The target was a nuclear transport factor 2 domain-containing protein from Trichuris, possibly represented here by a single domain. Its binding site lay mostly on helices and a neighboring loop, with a strand along one edge.

Target sequence: MTEETSRDMTIASNVATLFLRLYHKRNLYGHLSREAENLFMPDAVLIFDGNQLTSVQNIAQFYRSVHNVTSEVIHCDAQLLRRPHMPYVVMAVVTIEVDETSATQKRVYHTLVLMKNDNHYKIKSAIVRHMPI

Starting design, an 83-residue minibinder: MKKIKIKYKLNEKYEVDEVEIYGLEKGGFLGFILKIKKNGEEVYEDVISIVLDTEKEFSEEEAIDIALEKLKELKEEVKKEEQ

Modelled complex:
């Protein structure tokens, strides 16, 4: 793995980590637009259990609706795909989500496409699937 | 990631006692997760990401200074919301 590839993978991993923290938390006063603006491309698409959400405002509202859960990453795979002018990272992440109220557990599969834009990796696409354990 | 213990009061109800800092190990990115408590109980996390510069590495001191500036901004937002 080259030095440039290792650096890009580390940056993409950090963005994905912040995304996963956003996934299971509430922001103070419900303000997610700044975080969504920083993590998501303006034209990002989230598919959640087959439901398509577009615009960062709708995506932020989805994450604002997640309450009282904790999650832990149990698998994370990533691949840097180089194009001469458009590098991107594809990530496959599996988390265990625990509902703090009922103690119910779900396995959650995340497929993320992150694109490099102006020295930032931002989420272009997220596909999330919740499965029973 | 680096955890920094801090005690920063946003107002009479809310305070931040921990900041998680992402990006110190490789540079080119700096991100923060703020652990926000109400009456000693963690109730919120706020995610703040900083503009990436793939050629800049951030020292821990620089990252803490940026985190404190972001905390000041959050305090002003809380003040406006409570008015």
């Amino acid at each position: 793995m080259t030095e440039e590839t290792s650096r890009d993978m580390t940056i993409a991993s950090n963005v994905a980590t912040l995304f996963l923290r956003l996934y299971h938390k509430r922001n103070l006063y419900g303000h997610l637009s700044r975080e969504a603006e920083n993590l998501f491309m303006p034209d990002a698409v989230l598919i959640f259990d087959g439901n398509q959400l577009t615009s960062v405002q709708n995506i932020a509202q989805f994450y604002r609706s997640v309450h009282n859960v904790t999650s832990e990453v149990i698998h994370c795979d990533a691949q840097l795909l180089r194009r001469p002018h458009m590098p991107y990272v594809v990530m496959a992440v599996v988390t265990i989500e625990v509902d703090e109220t009922s103690a119910t557990q779900k396995r959650v599969y995340h497929t993320l496409v992150l694109m490099k834009n102006d020295n930032h990796y931002k989420i272009k696409s997220a596909i999330v699937r919740h499965m029973p354990i | 990631m680096k955890k920094i213990k801090i005690k920063y009061k946003l107002n009479e109800k809310y305070e931040v006692d921990e900041v998680e800092i992402y990006g110190l190990e490789k540079g080119g990115f700096l991100g923060f997760i703020l652990k926000i408590k109400k009456n000693g109980e963690e109730v919120y996390e706020d995610v703040i990401s900083i503009v990436l510069d793939t050629e800049k590495e951030f020292s821990e001191e620089e990252a803490i200074d940026i985190a404190l500036e972001k905390l000041k901004e959050l305090k002003e937002e809380v003040k406006k919301e409570e008015q």

All structures were computed, and every change in binding was a prediction from the modelled complex, not a measurement. Each mutant was built on and compared with the best design so far, called the reference.

Computationally, the binder carrying G28I bound comparably to the reference. The binder's loop Gly28 had only grazed the target's Arg7 and Ile11, whereas isoleucine packed against both and Thr10. However, the pose shifted and the binder's Tyr14 and Ile36 left the target's Leu28, so gains and losses may have cancelled. The swap was not kept.

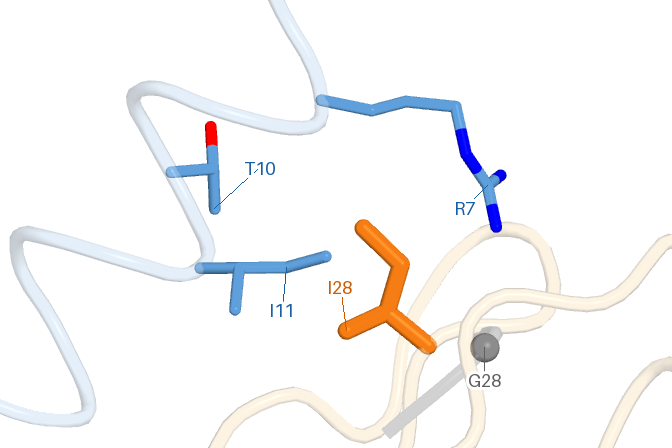
G28I, with the old binder laid onto the new pose, the old side chain in gray, the new in orange, and the target's Arg7, Thr10 and Ile11 in blue. Dashes in these pictures mark polar contacts in a single prediction; only those that persist from model to model count as bonds in the text.

Given V19I and V78I, predicted binding rose, and this mutant became the reference. Binder position 19, in the second strand, made no steady target contact with either side chain. In the binder's helix, Val78 had rested on the target's Tyr29, and the longer isoleucine reached Leu28 as well. Fuller coverage of this hydrophobic loop was a plausible explanation, although neither swap was tested alone.

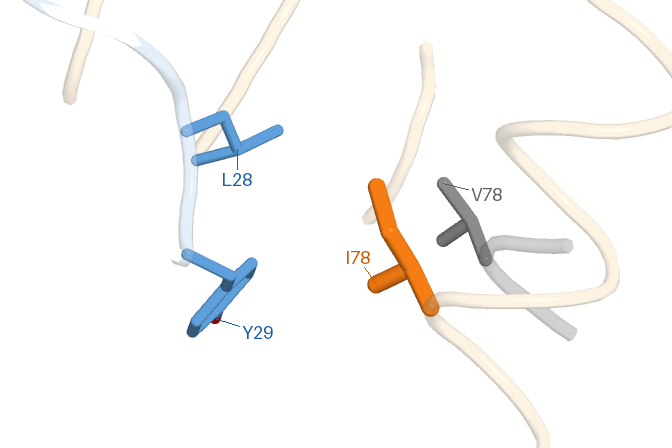
V78I beside the target's Leu28 and Tyr29.

In simulations of the complex, the V51N mutant bound far more favorably than the reference and replaced it. Val51, in the binder's fourth strand, had lacked a steady partner in the outgoing reference. Asparagine hydrogen-bonded to the backbone of the target's Asn38 and packed on His120, while the binder's Asp53 gained a backbone hydrogen bond to the target's Asn119. A small amide apparently suited this polar edge better than a hydrocarbon.

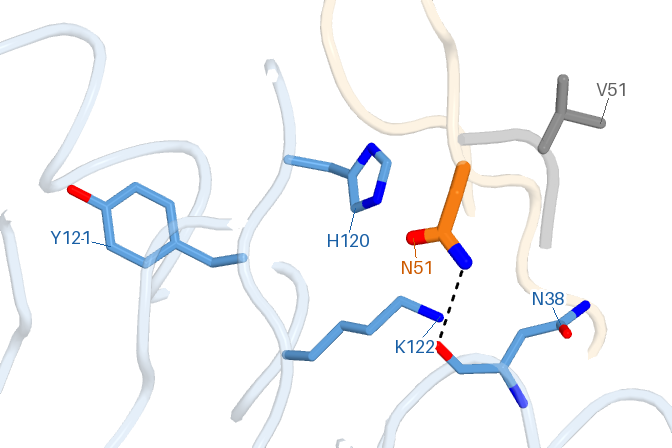
V51N with the target's Asn38, His120, Tyr121 and Lys122.

Computationally, the binder carrying I33S bound far less favorably than the reference. Ile33, in the binder's third strand, had packed on the target's Leu18 and Arg21, but serine only brushed Arg21, and several hydrogen bonds elsewhere disappeared. Serine was probably too small and polar to cover the leucine, and Ile33 stayed.

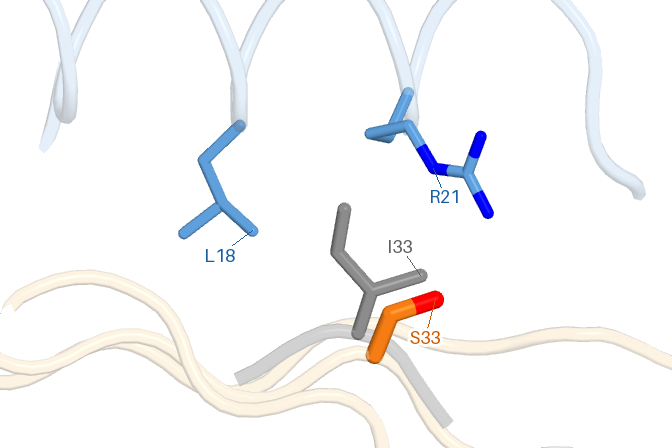
I33S facing the target's Leu18 and Arg21.

With Y22G and V47I, predicted binding dropped sharply. The binder's strand residues Tyr22 and Val47 had together covered the target's Asn14, Thr17, Leu18, Arg21 and Leu22. The mutant could not be placed with confidence, so its contacts were unknown. Removing an aromatic ring looked the more drastic change, but crowding by isoleucine could not be excluded. Both swaps were discarded.

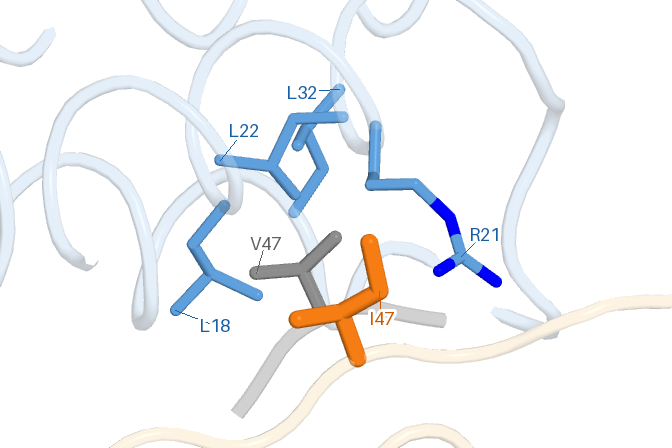
V47I near the target's Leu18, Arg21, Leu22 and Leu32.

In simulations, the mutant with E20A and Y22W bound far less favorably than the reference and was set aside. Again no reliable pose emerged. Alanine could not form the salt bridge that the binder's Glu20 had made with the target's Arg21, and tryptophan may have been too bulky for the place of Tyr22. Either could have been responsible.

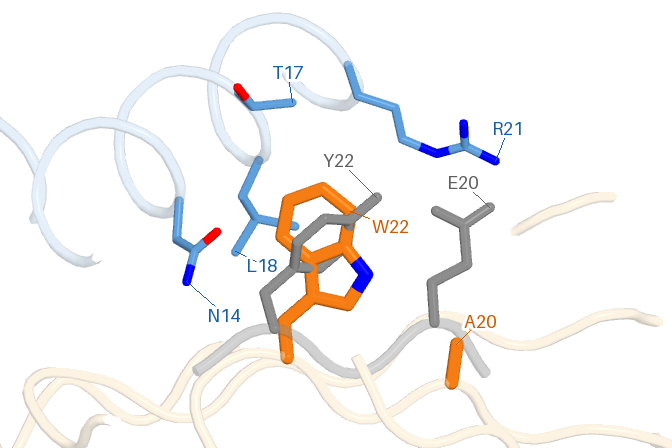
Y22W and E20A with the target's Asn14, Thr17, Leu18 and Arg21.

Computationally, the binder carrying Y22M alone bound less favorably than the reference. Methionine packed on the same target residues as tyrosine, Asn14, Thr17 and Leu18, although the binder's Val47 lost touch with the target's Arg21. A flexible chain perhaps fitted the helix surface less well than a flat ring of tyrosine's size, and Tyr22 remained.

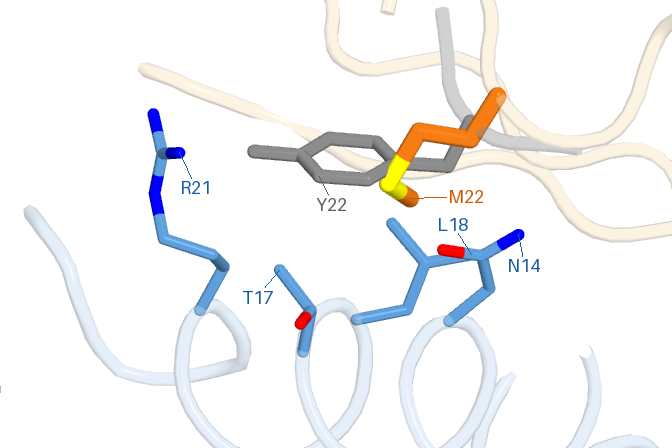
Y22M against the target's Asn14, Thr17, Leu18 and Arg21.

Given F32V and D46Y, predicted binding fell steeply, and neither was kept. The binder's Phe32 had only skimmed the target's Leu18, and valine made no steady contact. Asp46, in the binder's fourth strand, had packed on the target's Asn27 and Leu32 and hydrogen-bonded to the backbone of Leu28; tyrosine retained only Leu32. The lost polar contact could have mattered, as could weaker packing within the binder itself.

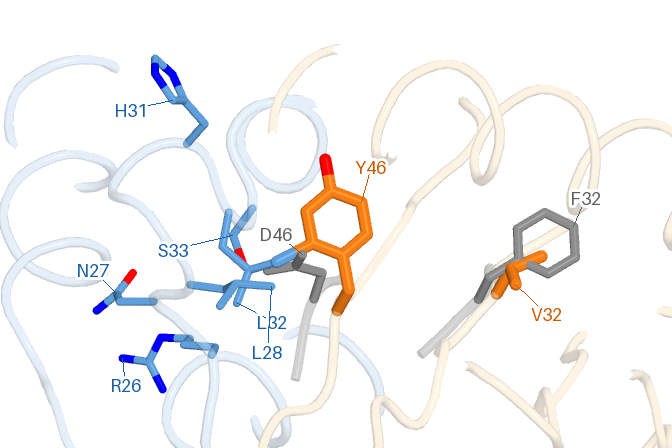
D46Y and F32V with the target's Asn27, Leu28, His31 and Leu32.

In simulations, the L52V mutant bound far less favorably than the reference and was rejected. The binder's loop Leu52 had made a backbone hydrogen bond to the target's His120, which valine hardly reached. The neighboring Asn51 also lost its bond to the target's Asn38, and new contacts elsewhere did not compensate. Valine branches next to the backbone and may have disfavored the loop shape these bonds needed.

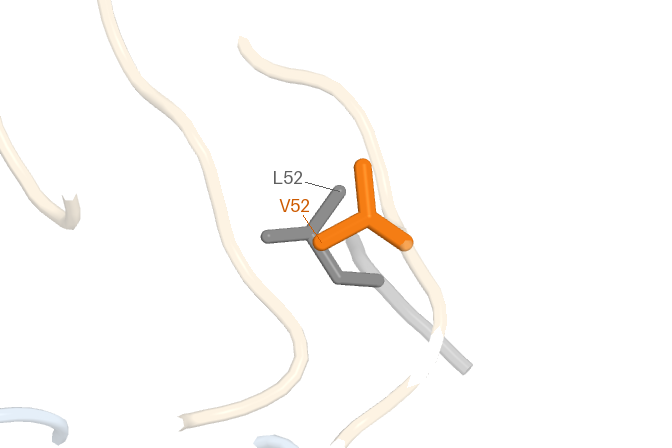
Close-up of L52V in the binder.

Computationally, the binder carrying K9P and L52F bound more favorably than the reference and took its place. Binder position 9, in a loop, had no steady target contact before or after, and Phe52 kept the backbone hydrogen bond to the target's His120. The contacts therefore did not explain the gain. Either swap might have steadied the binder's own conformation.

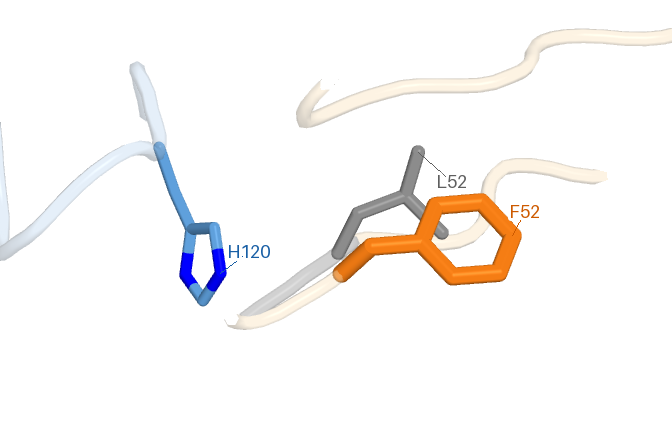
L52F beside the target's His120.

With Y44W and F52D, predicted binding dropped far below that of the reference. Tyr44, in the binder's fourth strand, had lain against the target's Arg26, Asn27 and Leu28, but the larger tryptophan found no steady contact. Aspartate at binder position 52 lost the bond to the target's His120. Two separate parts of the interface were thus disturbed at once, and both swaps were abandoned.

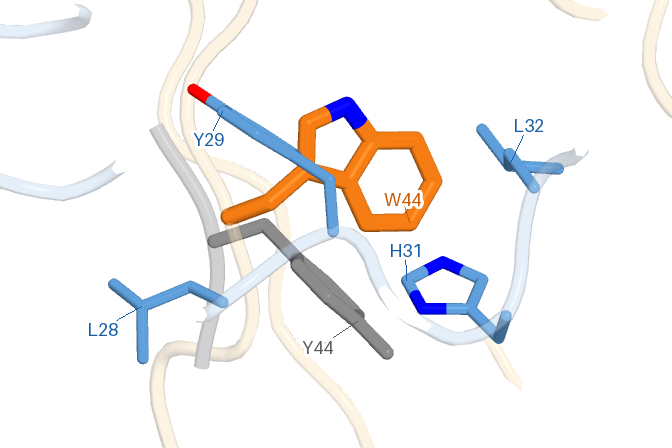
Y44W near the target's Leu28, Tyr29, His31 and Leu32, with the old binder laid onto the new pose.

In simulations, the mutant with G27N and S49F bound far less favorably than the reference and was not retained. The binder's loop Asn27 packed on the target's Arg7, which glycine had merely grazed. Ser49, in the binder's fourth strand, had made a backbone hydrogen bond to the target's Asn38 and packed on Leu39. Phenylalanine instead met the target's Val15, Leu18, Phe19, His120 and Tyr121 in a shifted pose. Its bulk may have displaced the binder, trading established contacts for new ones.

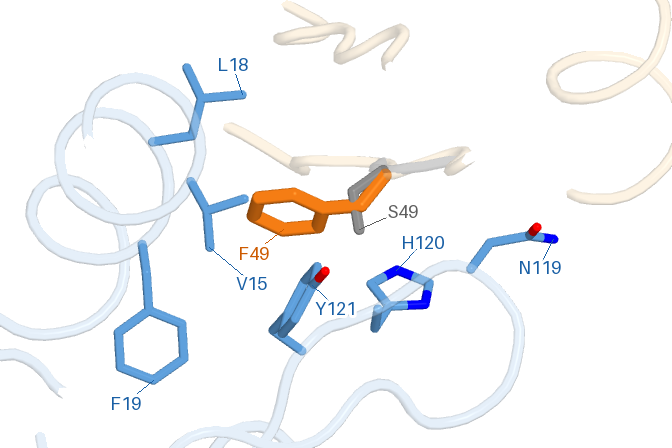
S49F among the target's Val15, Leu18, Phe19 and His120, with the old binder laid onto the new pose.

Computationally, the binder carrying F29Y bound much less favorably than the reference. Phe29, in the binder's third strand, had packed on the target's Asn14, Val15, Leu18 and Leu39, whereas tyrosine held only Val15 and Leu18. The added hydroxyl probably fitted poorly in this largely hydrophobic patch, so phenylalanine stayed.

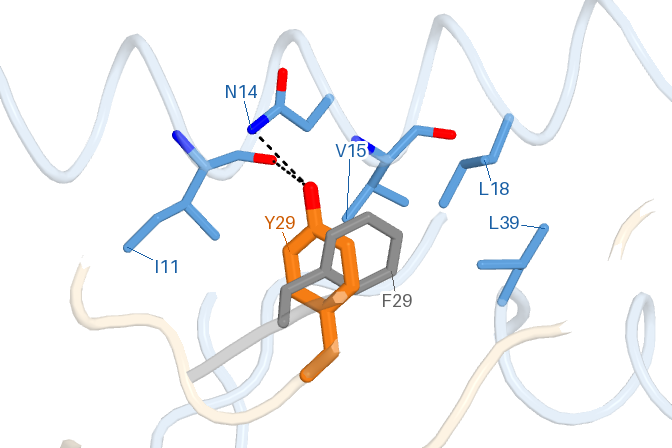
F29Y with the target's Asn14, Val15, Leu18 and Leu39.

Given E20I and D46E, predicted binding fell sharply, and the reference stood. Isoleucine at binder position 20 gave up the salt bridge to the target's Arg21. Glutamate at binder position 46 traded the target's Leu32 for Asn27, Leu28 and His31, with a hydrogen bond to the Leu28 backbone. The missing charge pair was a likely cost, though it was not isolated.

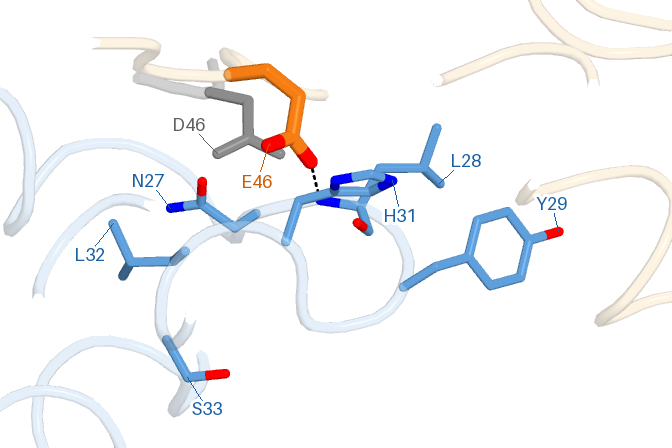
D46E beside the target's Asn27, Leu28, His31 and Leu32.

In simulations, the mutant with E20I and N51V bound far less favorably than the reference and was dropped. The binder's Glu20 had paired with the target's Arg21, and its Asn51 had packed on the target's His120. Neither hydrophobic replacement made steady contact, and the pose shifted, suggesting that one or both polar residues had helped to position the binder.

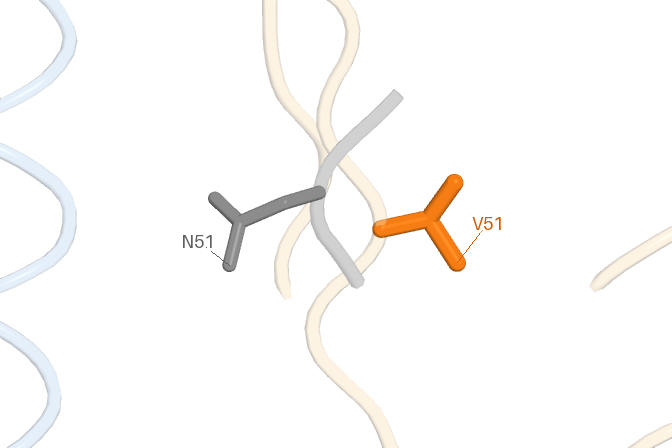
N51V, with the old binder laid onto the new pose.

Computationally, the binder carrying E77Y and E81A bound about as well as the reference, which was retained. In the binder's helix, Glu77 had scarcely reached the target's His31 and Arg34, while tyrosine packed on Tyr29 and His31 and hydrogen-bonded to the Tyr29 backbone. Alanine at binder position 81 touched the target's Tyr29, as glutamate had. Losses elsewhere, including the contact of the binder's Phe29 with the target's Leu39, may have offset the gains.

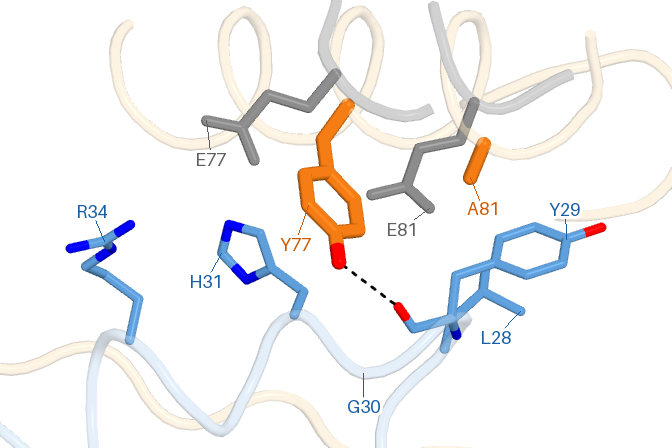
E77Y and E81A near the target's Tyr29, His31 and Arg34.

With N51V alone, predicted binding dropped steeply, and asparagine was kept. Valine made only glancing contact with the target's His120, on which the binder's Asn51 had packed, and the binder's Glu45 lost its hydrogen bond to the target's His24. This reversal agreed with the earlier gain from V51N.

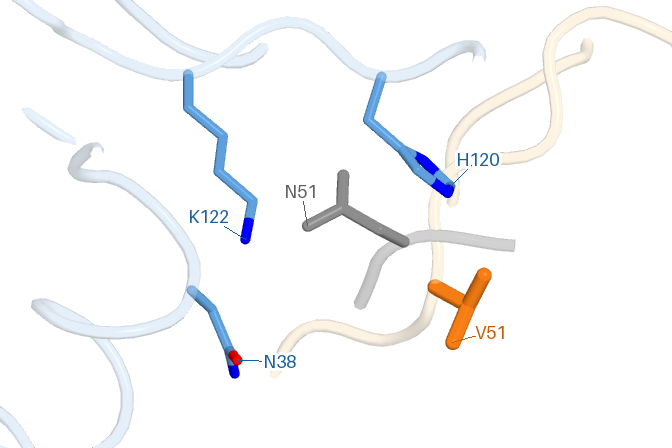
N51V with the target's Asn38, His120 and Lys122.

In simulations, the G23L mutant bound far less favorably than the reference and was discarded. The binder's loop Gly23 had lightly touched the target's Asn14, but leucine made no steady contact. The binder's Leu24 moved onto the target's Thr10 and Ile11, while the binder's Lys26 left Thr10. Glycine permits backbone angles that leucine does not, so the loop had probably been reshaped.

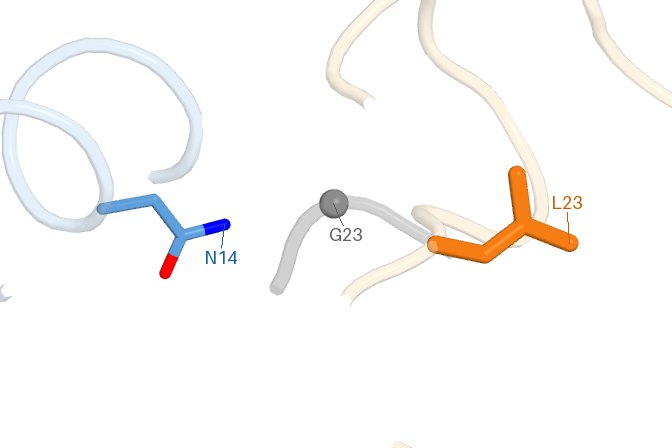
G23L near the target's Asn14.

Computationally, the binder carrying G31A and N51H bound far less favorably than the reference, and neither swap was adopted. Alanine in the binder's third strand packed on the target's Leu18, which glycine had only grazed. The binder's His51 added hydrogen bonds to the target's His120 and the Asn38 backbone, and reached Lys122. Yet the binder's Tyr22 left the target's Leu18, and its Lys26 left the target's Arg7 and Thr10. Either larger side chain could have pushed these contacts apart.

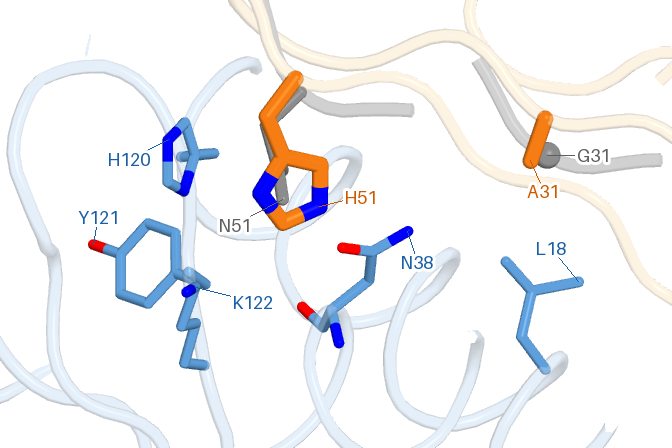
N51H and G31A with the target's Leu18, Asn38, His120 and Lys122.

The best design overall carried K9P, V19I, V51N, L52F and V78I. It had a confidently modelled interface and was predicted to bind far better than the starting design.

Final sequence: MKKIKIKYPLNEKYEVDEIEIYGLEKGGFLGFILKIKKNGEEVYEDVISINFDTEKEFSEEEAIDIALEKLKELKEEIKKEEQ

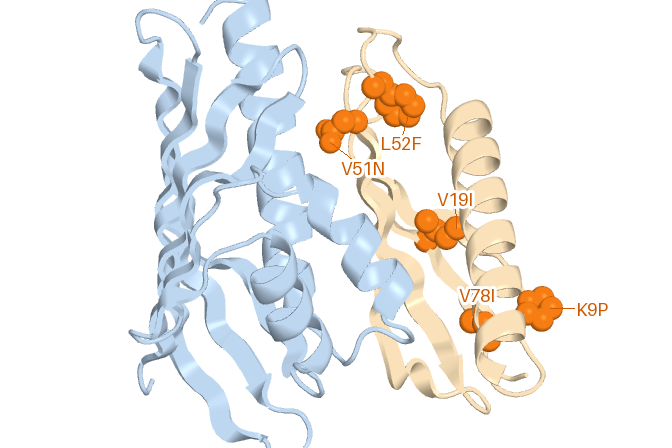
The final complex, with the target in pale blue, the binder in pale orange and the side chains that differ from the start as orange spheres.

Taken together, the predictions favored close-fitting cover for the target helix around Leu18, supplied by the binder's Tyr22, Phe29, Ile33 and Val47. Single swaps supported tyrosine over methionine at binder position 22, a ring without a hydroxyl at 29 and a sizeable hydrophobic side chain at 33. At the target's Asn38, Asn119 and His120, the predictions favored a small amide at binder position 51, and leucine or phenylalanine at 52 with its backbone hydrogen bond intact. With less certainty, because the evidence came from paired swaps, they favored an acid at binder position 20 opposite the target's Arg21, and the binder's Tyr44 and Ile78 against the target loop bearing Leu28 and Tyr29. They argued against valine at binder positions 51 and 52, leucine in place of Gly23, and probably bulk at 49, and they did not reward new contacts that came at the expense of existing ones.